The binder covers a short helix and its neighbouring loops on a pyridoxamine 5'-phosphate oxidase family protein from the Rhizobium/Agrobacterium group. This surface mixes acidic side chains with histidines and a nonpolar patch of proline, leucine and tryptophan.

Target sequence: MLVREMTHNECLAVLRDGRLARMACAKDSTPYVVPIYYAYSGNRLYAFSMPGKKLDFLRSNPRACLQVDKSRGDHQWVSVIVDAAFRELPQEDPPGEERLHAWSLLSHHFDWWEPGGLKLQPQPQPLRAASRHIFFALDINALSGREARLGEPERVSPQ

Starting binder sequence: QSPTMKLSRLAVRALRKGDPKEDVIEELKEAVRKAPPEDQEELREQLKVYRIYLEEYFARKAKQ

Predicted complex (target, then binder):
Amino acid sequence: MLVREMTHNECLAVLRDGRLARMACAKDSTPYVVPIYYAYSGNRLYAFSMPGKKLDFLRSNPRACLQVDKSRGDHQWVSVIVDAAFRELPQEDPPGEERLHAWSLLSHHFDWWEPGGLKLQPQPQPLRAASRHIFFALDINALSGREARLGEPERVSPQ
Amino acid sequence: QSPTMKLSRLAVRALRKGDPKEDVIEELKEAVRKAPPEDQEELREQLKVYRIYLEEYFARKAKQ
């Protein structure tokens, strides 16, 4: 197993292609981690959620840490860590620019992410104009990533 | 700035002006036609999503 640090651009490629992250948040030194679907755009991750514990935590402490991974099978993988700051996108009528942008990305992203395999929960309301979901941005402060590979065949010295 | 963010800004501007649904849709279509050719396919796909949003938005406004 060979593990290396990824470049910034490699980390971005993983974020652009990914749809699922594990998001860690914290309140009063208590960690909490949950899965969350996201869309990447413009050095930000966009997501939505119903009210609940994750939003209570993030509204109290906007520091978030996300992990996105991609398995290549056979013990090969990439893992990207994102340090970000939570920023709620308020529901307005008519909508704000960034909220509509987030909605469109998540709606489009969602449609393409169901290619006959995994389906999301039946109908969270991210596609509805009147959605009761809380939309938010995660402003990226830092990226880092690691890639794990099996040893390369071309590194075998001839005998 | 992403071309999809530009389209979102245009849509919101039109909604804030109180433009009727058909005019908002036409304005977005025109923006897609004027975009660089390399962006047009992505923007056409995004426009499909915006049409869904706008139909629902205006239907709700008509009932308020």

Helix 1 of the 64-residue minibinder lies against target Pro94, Glu97, Leu100 and His101, while helix 3 runs from target His108 past Trp103 to Ala129 and Asp93. Residues numbered above 64 always belong to the target, and lower numbers belong to the binder unless stated otherwise.

All structures and effects reported here come from prediction, not measurement. Each mutant is built on and compared with the reference, the best design so far, and its substitutions are retained only if it ranks higher.

## Mutant 1

A11F+V12I+E45H+Q46V is predicted to be very harmful. In the reference, Ala11 and Val12 of helix 1 face Leu100, while in helix 3 Glu45 meets His108 and Gln46 hydrogen-bonds to Ser104. The mutant cannot be placed reliably, so crowding near Leu100 and loss of the polar bond are only possible causes.

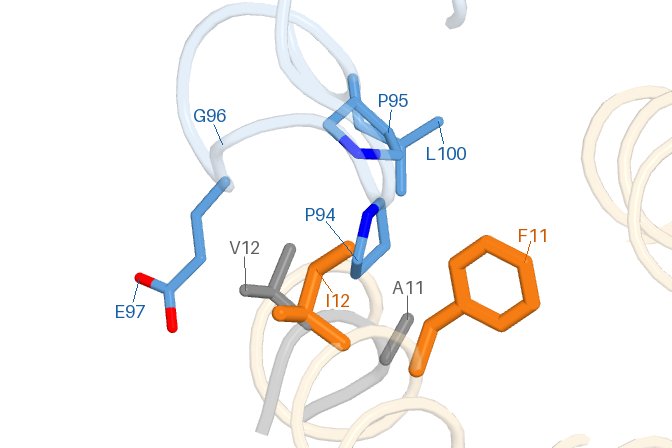
V12I and A11F near target Glu97 and Leu100, with old side chains in gray, new ones in orange and target residues in blue. The close-ups each come from a single predicted structure, whose polar contacts are dashed; the text follows the consensus of the predictions, so the two can differ.

## Mutant 2

T4L+R9Q+V49Q+Y57S ranks far lower, and its binding mode is uncertain. It removes the charge that pairs Arg9 with Glu97 and the Tyr57 side chain that reaches Asp93 and Pro94. It also makes position 49, beside Trp103, polar. Any of these could contribute.

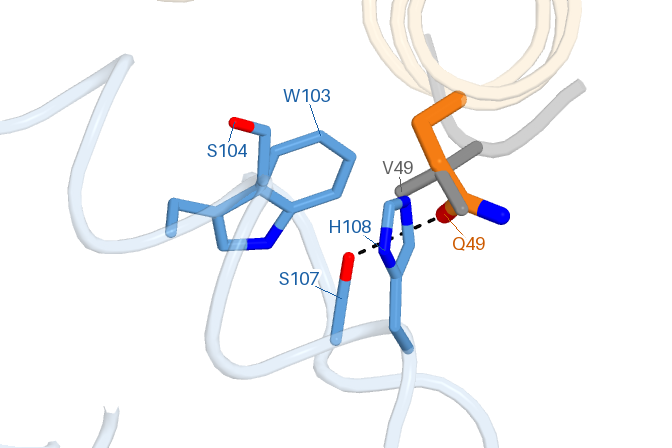
V49Q beside target Trp103, Ser104, Ser107 and His108.

## Mutant 3

E45K+Y57W is favored by the calculation and becomes the reference. Both helix 3 positions keep their partners: Lys45 rests against His108, and Trp57 hydrogen-bonds to Asp93 while covering Pro94. Thr4 and Ser8 also gain hydrogen bonds to the target. The larger ring may cover the proline better, although neither substitution is tested alone.

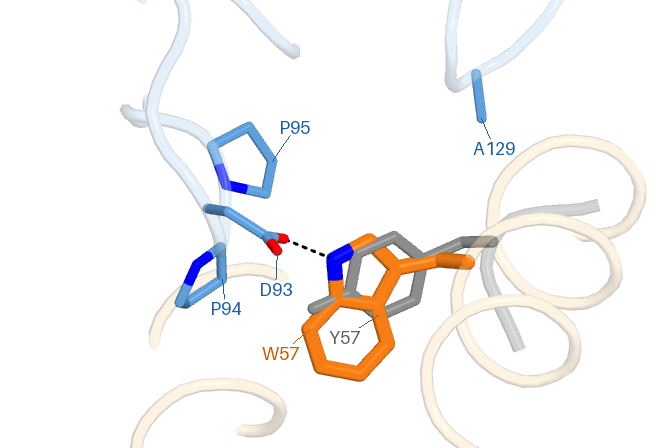
Y57W beside target Asp93, Pro94 and Pro95.

## Mutant 4

E56Q+R60M is predicted to weaken binding. Late in helix 3, Glu56 pairs with Arg128 and bonds to the Ala129 backbone, and Arg60 pairs with Asp93. The neutral replacements lose these links, with Gln56 only grazing Gln123, which suggests that charge helps position this end of the helix.

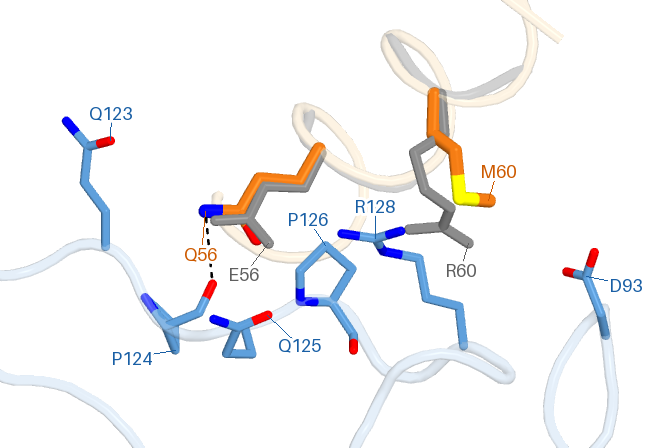
E56Q+R60M near target Asp93, Gln123 and Arg128, with the old binder superposed on the new pose.

## Mutant 5

The calculation strongly disfavors L15N+I52L. In helix 1, polar Asn15 largely gives up the nonpolar contact of leucine with Pro94. In helix 3, Leu52 finds new partners in Gln121 and Pro122, and Tyr53 moves from Ala129 to Leu127. The binder appears to shift into a poorer fit.

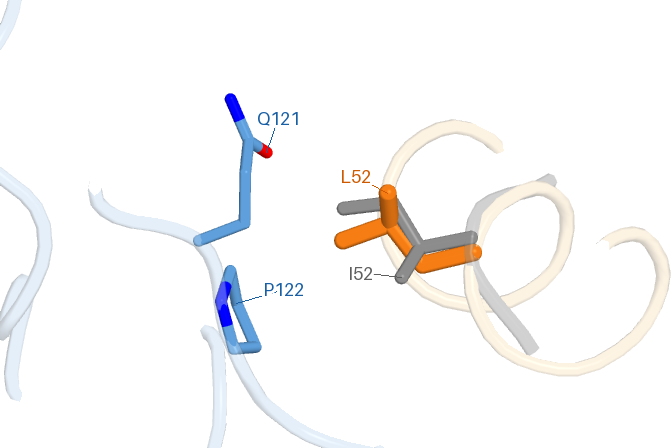
I52L near target Gln121 and Pro122, with the old binder superposed on the new pose.

## Mutant 6

Y50H is predicted to be helpful and is carried forward. The smaller ring, midway along helix 3, stays against Leu100 but no longer bonds to Ser104, and Val12 now reaches Pro95. The hydrogen bonds gained in mutant 3 also disappear, so the contacts do not readily explain the improvement.

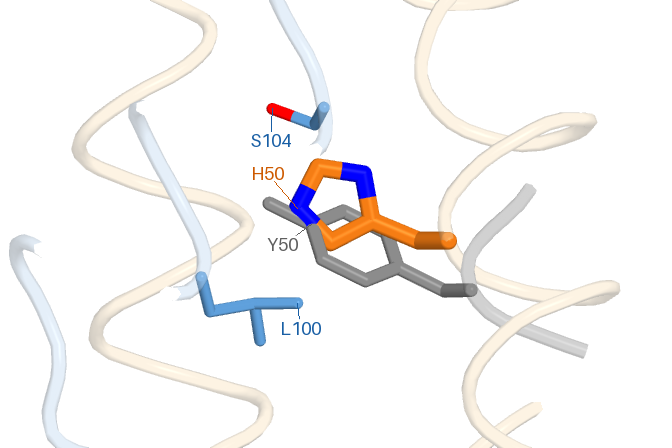
Y50H beside target Leu100 and Ser104.

## Mutant 7

Q1S+V12R+R13K+E56D ranks far below the reference. Arg12 gains a salt bridge to Glu92 but abandons the nonpolar packing of valine against Pro95 and Leu100. Because Asp56 keeps its Arg128 pairing and positions 1 and 13 are peripheral, V12R is the likeliest cause, though it is not isolated.

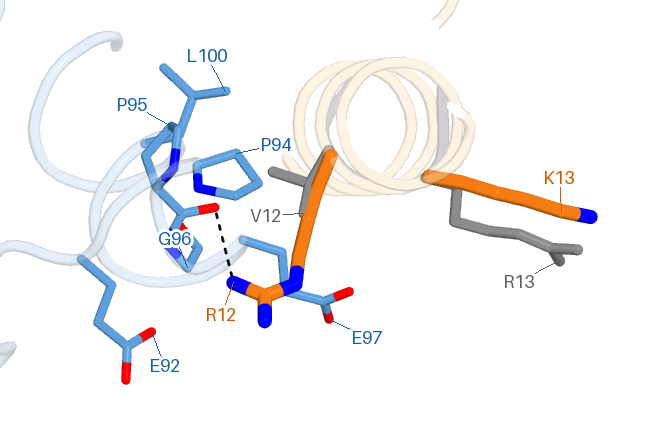
V12R and R13K near target Glu92, Pro95, Glu97 and Leu100.

## Mutant 8

S8A is predicted to be harmless, and the reference stands. Alanine sits against Leu100 and His101 as serine does, so the hydrogen bond from this helix 1 serine to the His101 backbone seems dispensable.

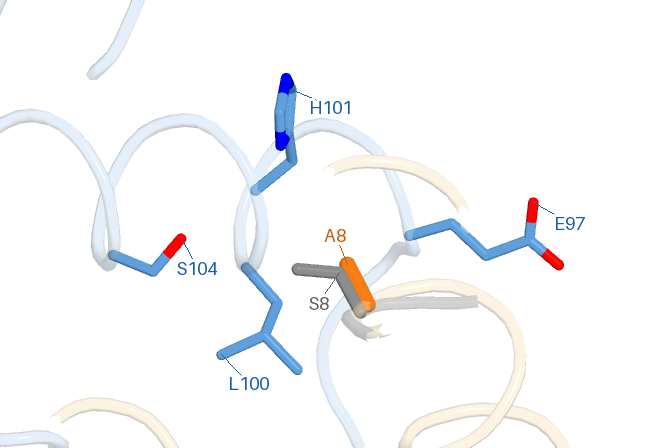
S8A beside target Leu100 and His101.

## Mutant 9

R9W+A11L+L15F+E56K is predicted to weaken binding greatly, and no dependable complex emerges. Helix 1 gains bulk opposite Leu100 and Pro94 and loses the charge that pairs with Glu97. In the reference arrangement, Lys56 would also face Arg128, which could repel it.

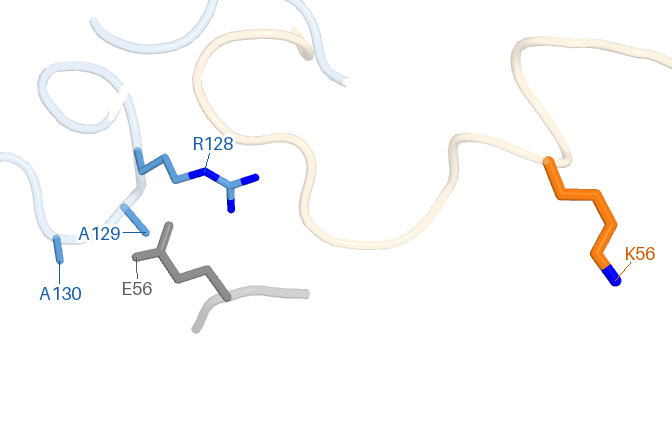
E56K near target Arg128 and Ala129, with the mutant superposed on the reference pose.

## Mutant 10

S8A+Q46D+V49A+H50T ranks higher, and all four substitutions enter the reference. Along helix 3, Asp46 hydrogen-bonds to His108 in place of Ser104, while Thr50 leaves Leu100 and takes over the Ser104 bond. Ala49 lies against Ser104 and His108, ceding its Trp103 contact to Ile52. Ala8 keeps its packing, and Ser2 bonds to target Ser41. Since S8A alone is neutral, the shorter helix 3 side chains may together allow a closer fit.

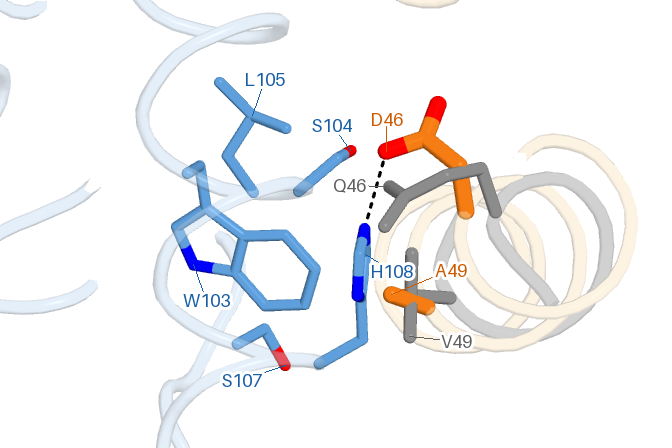
V49A and Q46D beside target Trp103, Ser104 and His108.

## Mutant 11

R9L+K45E+Y53E+R60Q is strongly disfavored, with no trustworthy placement of the binder. The arginines that pair with Glu97 and Asp93 are gone. A carboxylate also replaces the Tyr53 ring amid Pro95, Leu100, Trp103 and Ala129, where burying a charge is probably costly.

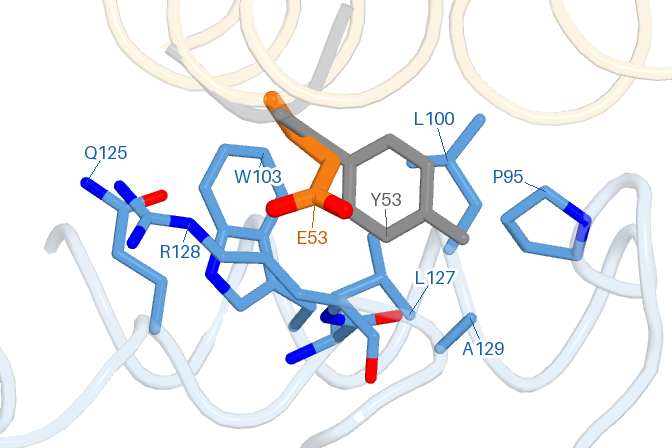
Y53E among target Pro95, Leu100, Trp103 and Ala129.

## Mutant 12

D46N leaves the ranking essentially unchanged. Asparagine only brushes His108, whereas aspartate hydrogen-bonds to it, which suggests that neither this bond nor the negative charge matters much.

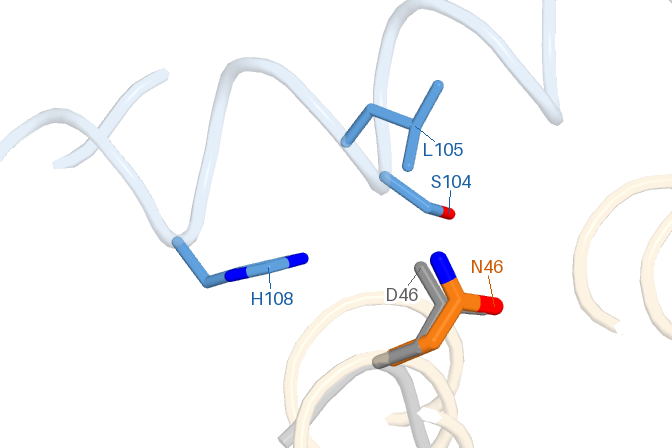
D46N near target Ser104, Leu105 and His108.

## Mutant 13

R16M+K61Q is predicted to be harmful. Met16 of helix 1 settles against Pro94, which arginine only skims, but Gln61 of helix 3 reduces a salt bridge with Asp93 to a hydrogen bond. Asp46 and Ala49 also lose packing against His108. Removing positive charge near an acidic surface may be responsible.

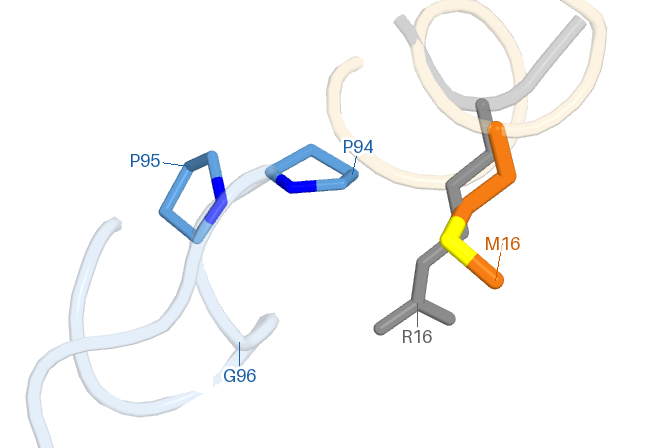
R16M beside target Pro94, Pro95 and Gly96.

## Mutant 14

Y53W ranks lower. Tryptophan keeps Pro95, Leu100 and Trp103 as partners but loses Ala129, and Leu15, Ala49 and Ile52 also give up packing. The site seems to fit tyrosine closely enough that a larger ring disturbs its surroundings.

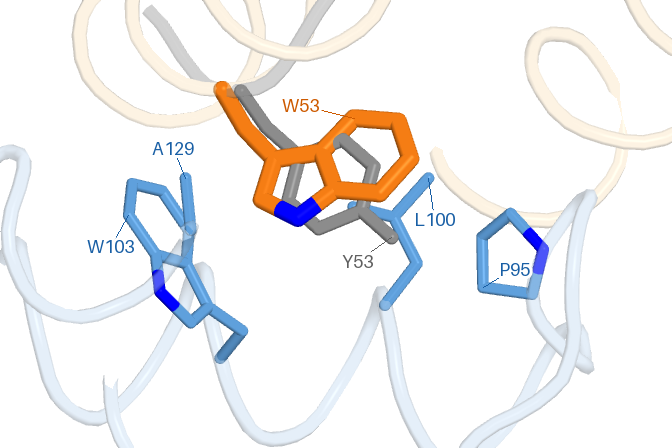
Y53W among target Pro95, Leu100, Trp103 and Ala129.

## Mutant 15

For S2T+R9W+V12L+E42M, binding is predicted to be much weaker, and the geometry is unresolved. In the reference, Ser2 bonds to target Ser41 and Glu42 has no stable target partner. Losing the Arg9 salt bridge and enlarging Val12 against Glu97 and Leu100 are plausible causes.

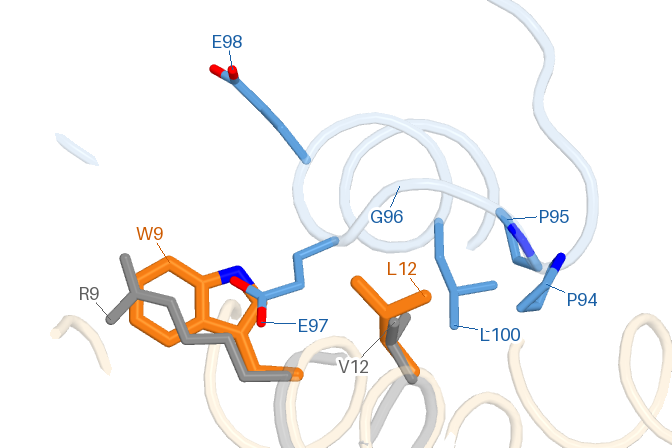
V12L and R9W near target Glu97 and Leu100, with the mutant superposed on the reference pose.

## Mutant 16

L15V is neutral in the calculation. The shorter side chain keeps Pro94 but no longer reaches Pro95. Elsewhere, Arg13 gains a salt bridge to Glu97 as Arg60 loses its bridge to Asp93, so gains and losses may cancel.

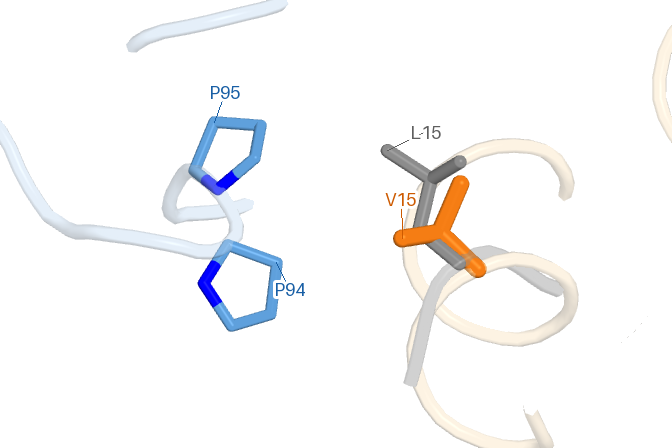
L15V beside target Pro94 and Pro95.

## Mutant 17

A8L+A49E+Y53F+W57Y ranks far lower and yields no reliable arrangement. Both alanines lie directly against the target helix, where larger side chains could clash. The mutant also removes the Tyr53 hydroxyl and shrinks the ring over Pro94, and these effects cannot be separated.

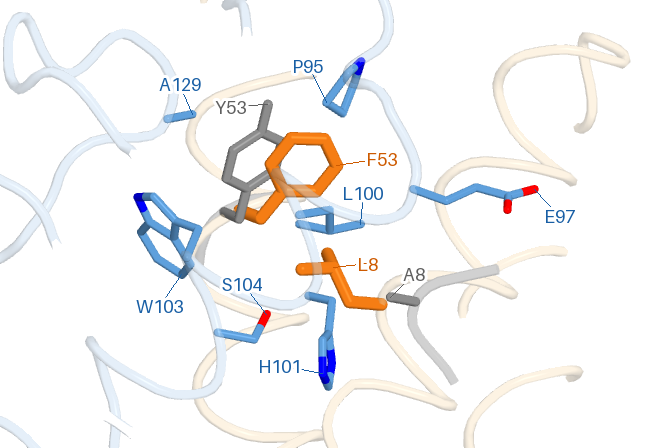
Y53F and A8L near target Leu100, His101 and Trp103, with the mutant superposed on the reference pose.

## Mutant 18

L15I+A49R is disfavored by the calculation. Ile15 loses Pro95, and Arg49 lies along Ser107 and His108, away from Ser104. Since L15V loses Pro95 without penalty, the long arginine is the more probable cause.

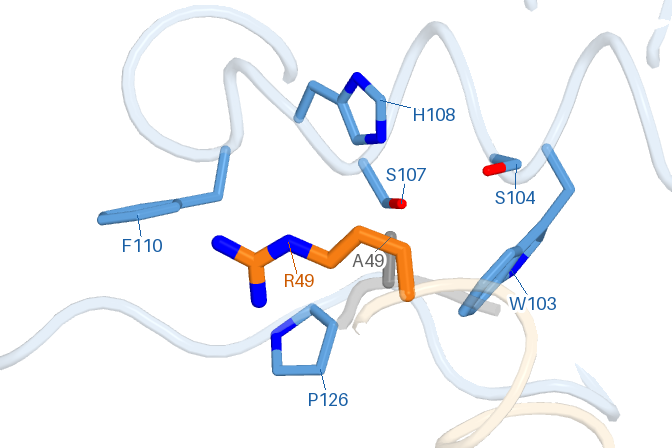
A49R near target Ser104, Ser107 and His108.

## Mutant 19

E56Q is predicted to be harmless but brings no gain. Glutamine loses contact with Arg128 yet keeps the Ala129 backbone bond. This points tentatively to R60M in mutant 4, although that earlier reference has a salt bridge between Glu56 and Arg128 that the present one lacks.

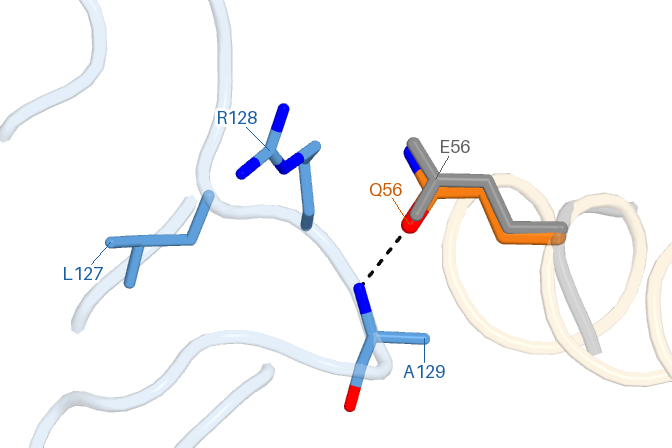
E56Q beside target Leu127, Arg128 and Ala129.

## Final design

The best design is mutant 10, which ranks far above the start and has a confidently predicted interface. Relative to the start, it carries S8A+E45K+Q46D+V49A+Y50T+Y57W.

Final binder sequence: QSPTMKLARLAVRALRKGDPKEDVIEELKEAVRKAPPEDQEELRKDLKATRIYLEEWFARKAKQ

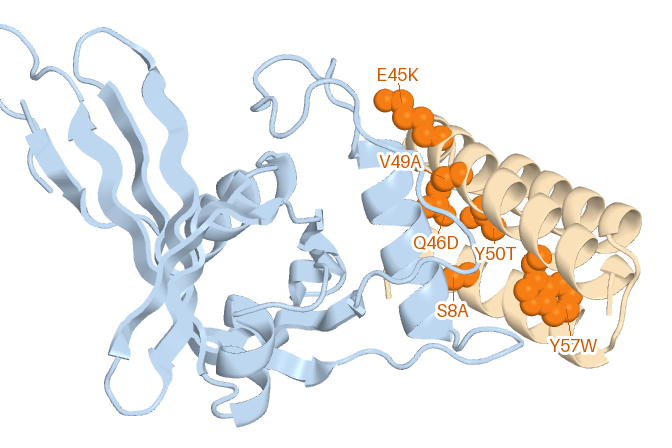
The final complex, with the target in pale blue, the binder in pale orange and side chains that differ from the start as orange spheres.

## What the target favors

The predictions favor a closely fitted nonpolar centre: binder Tyr53 among Pro95, Leu100, Trp103 and Ala129, Val12 against Leu100, leucine or valine at 15 against Pro94, and Trp57 spanning Pro94 and Asp93. Facing the target helix, they favor small side chains, with alanine or serine at 8, alanine at 49, threonine at 50 and aspartate or asparagine at 46.

Around this centre, the favored designs place Arg9 opposite Glu97, Arg60 and Lys61 opposite Asp93, and glutamate or glutamine at 56 to bond with the Ala129 backbone. The predictions argue against tryptophan at 53, bulk at 8, 11, 12 or 49, charged or strongly polar residues at 12, 15 or 53, and removal of the basic residues facing Asp93 and Glu97. Of these warnings, only the first rests on a single substitution, and the rest are inferred from combinations.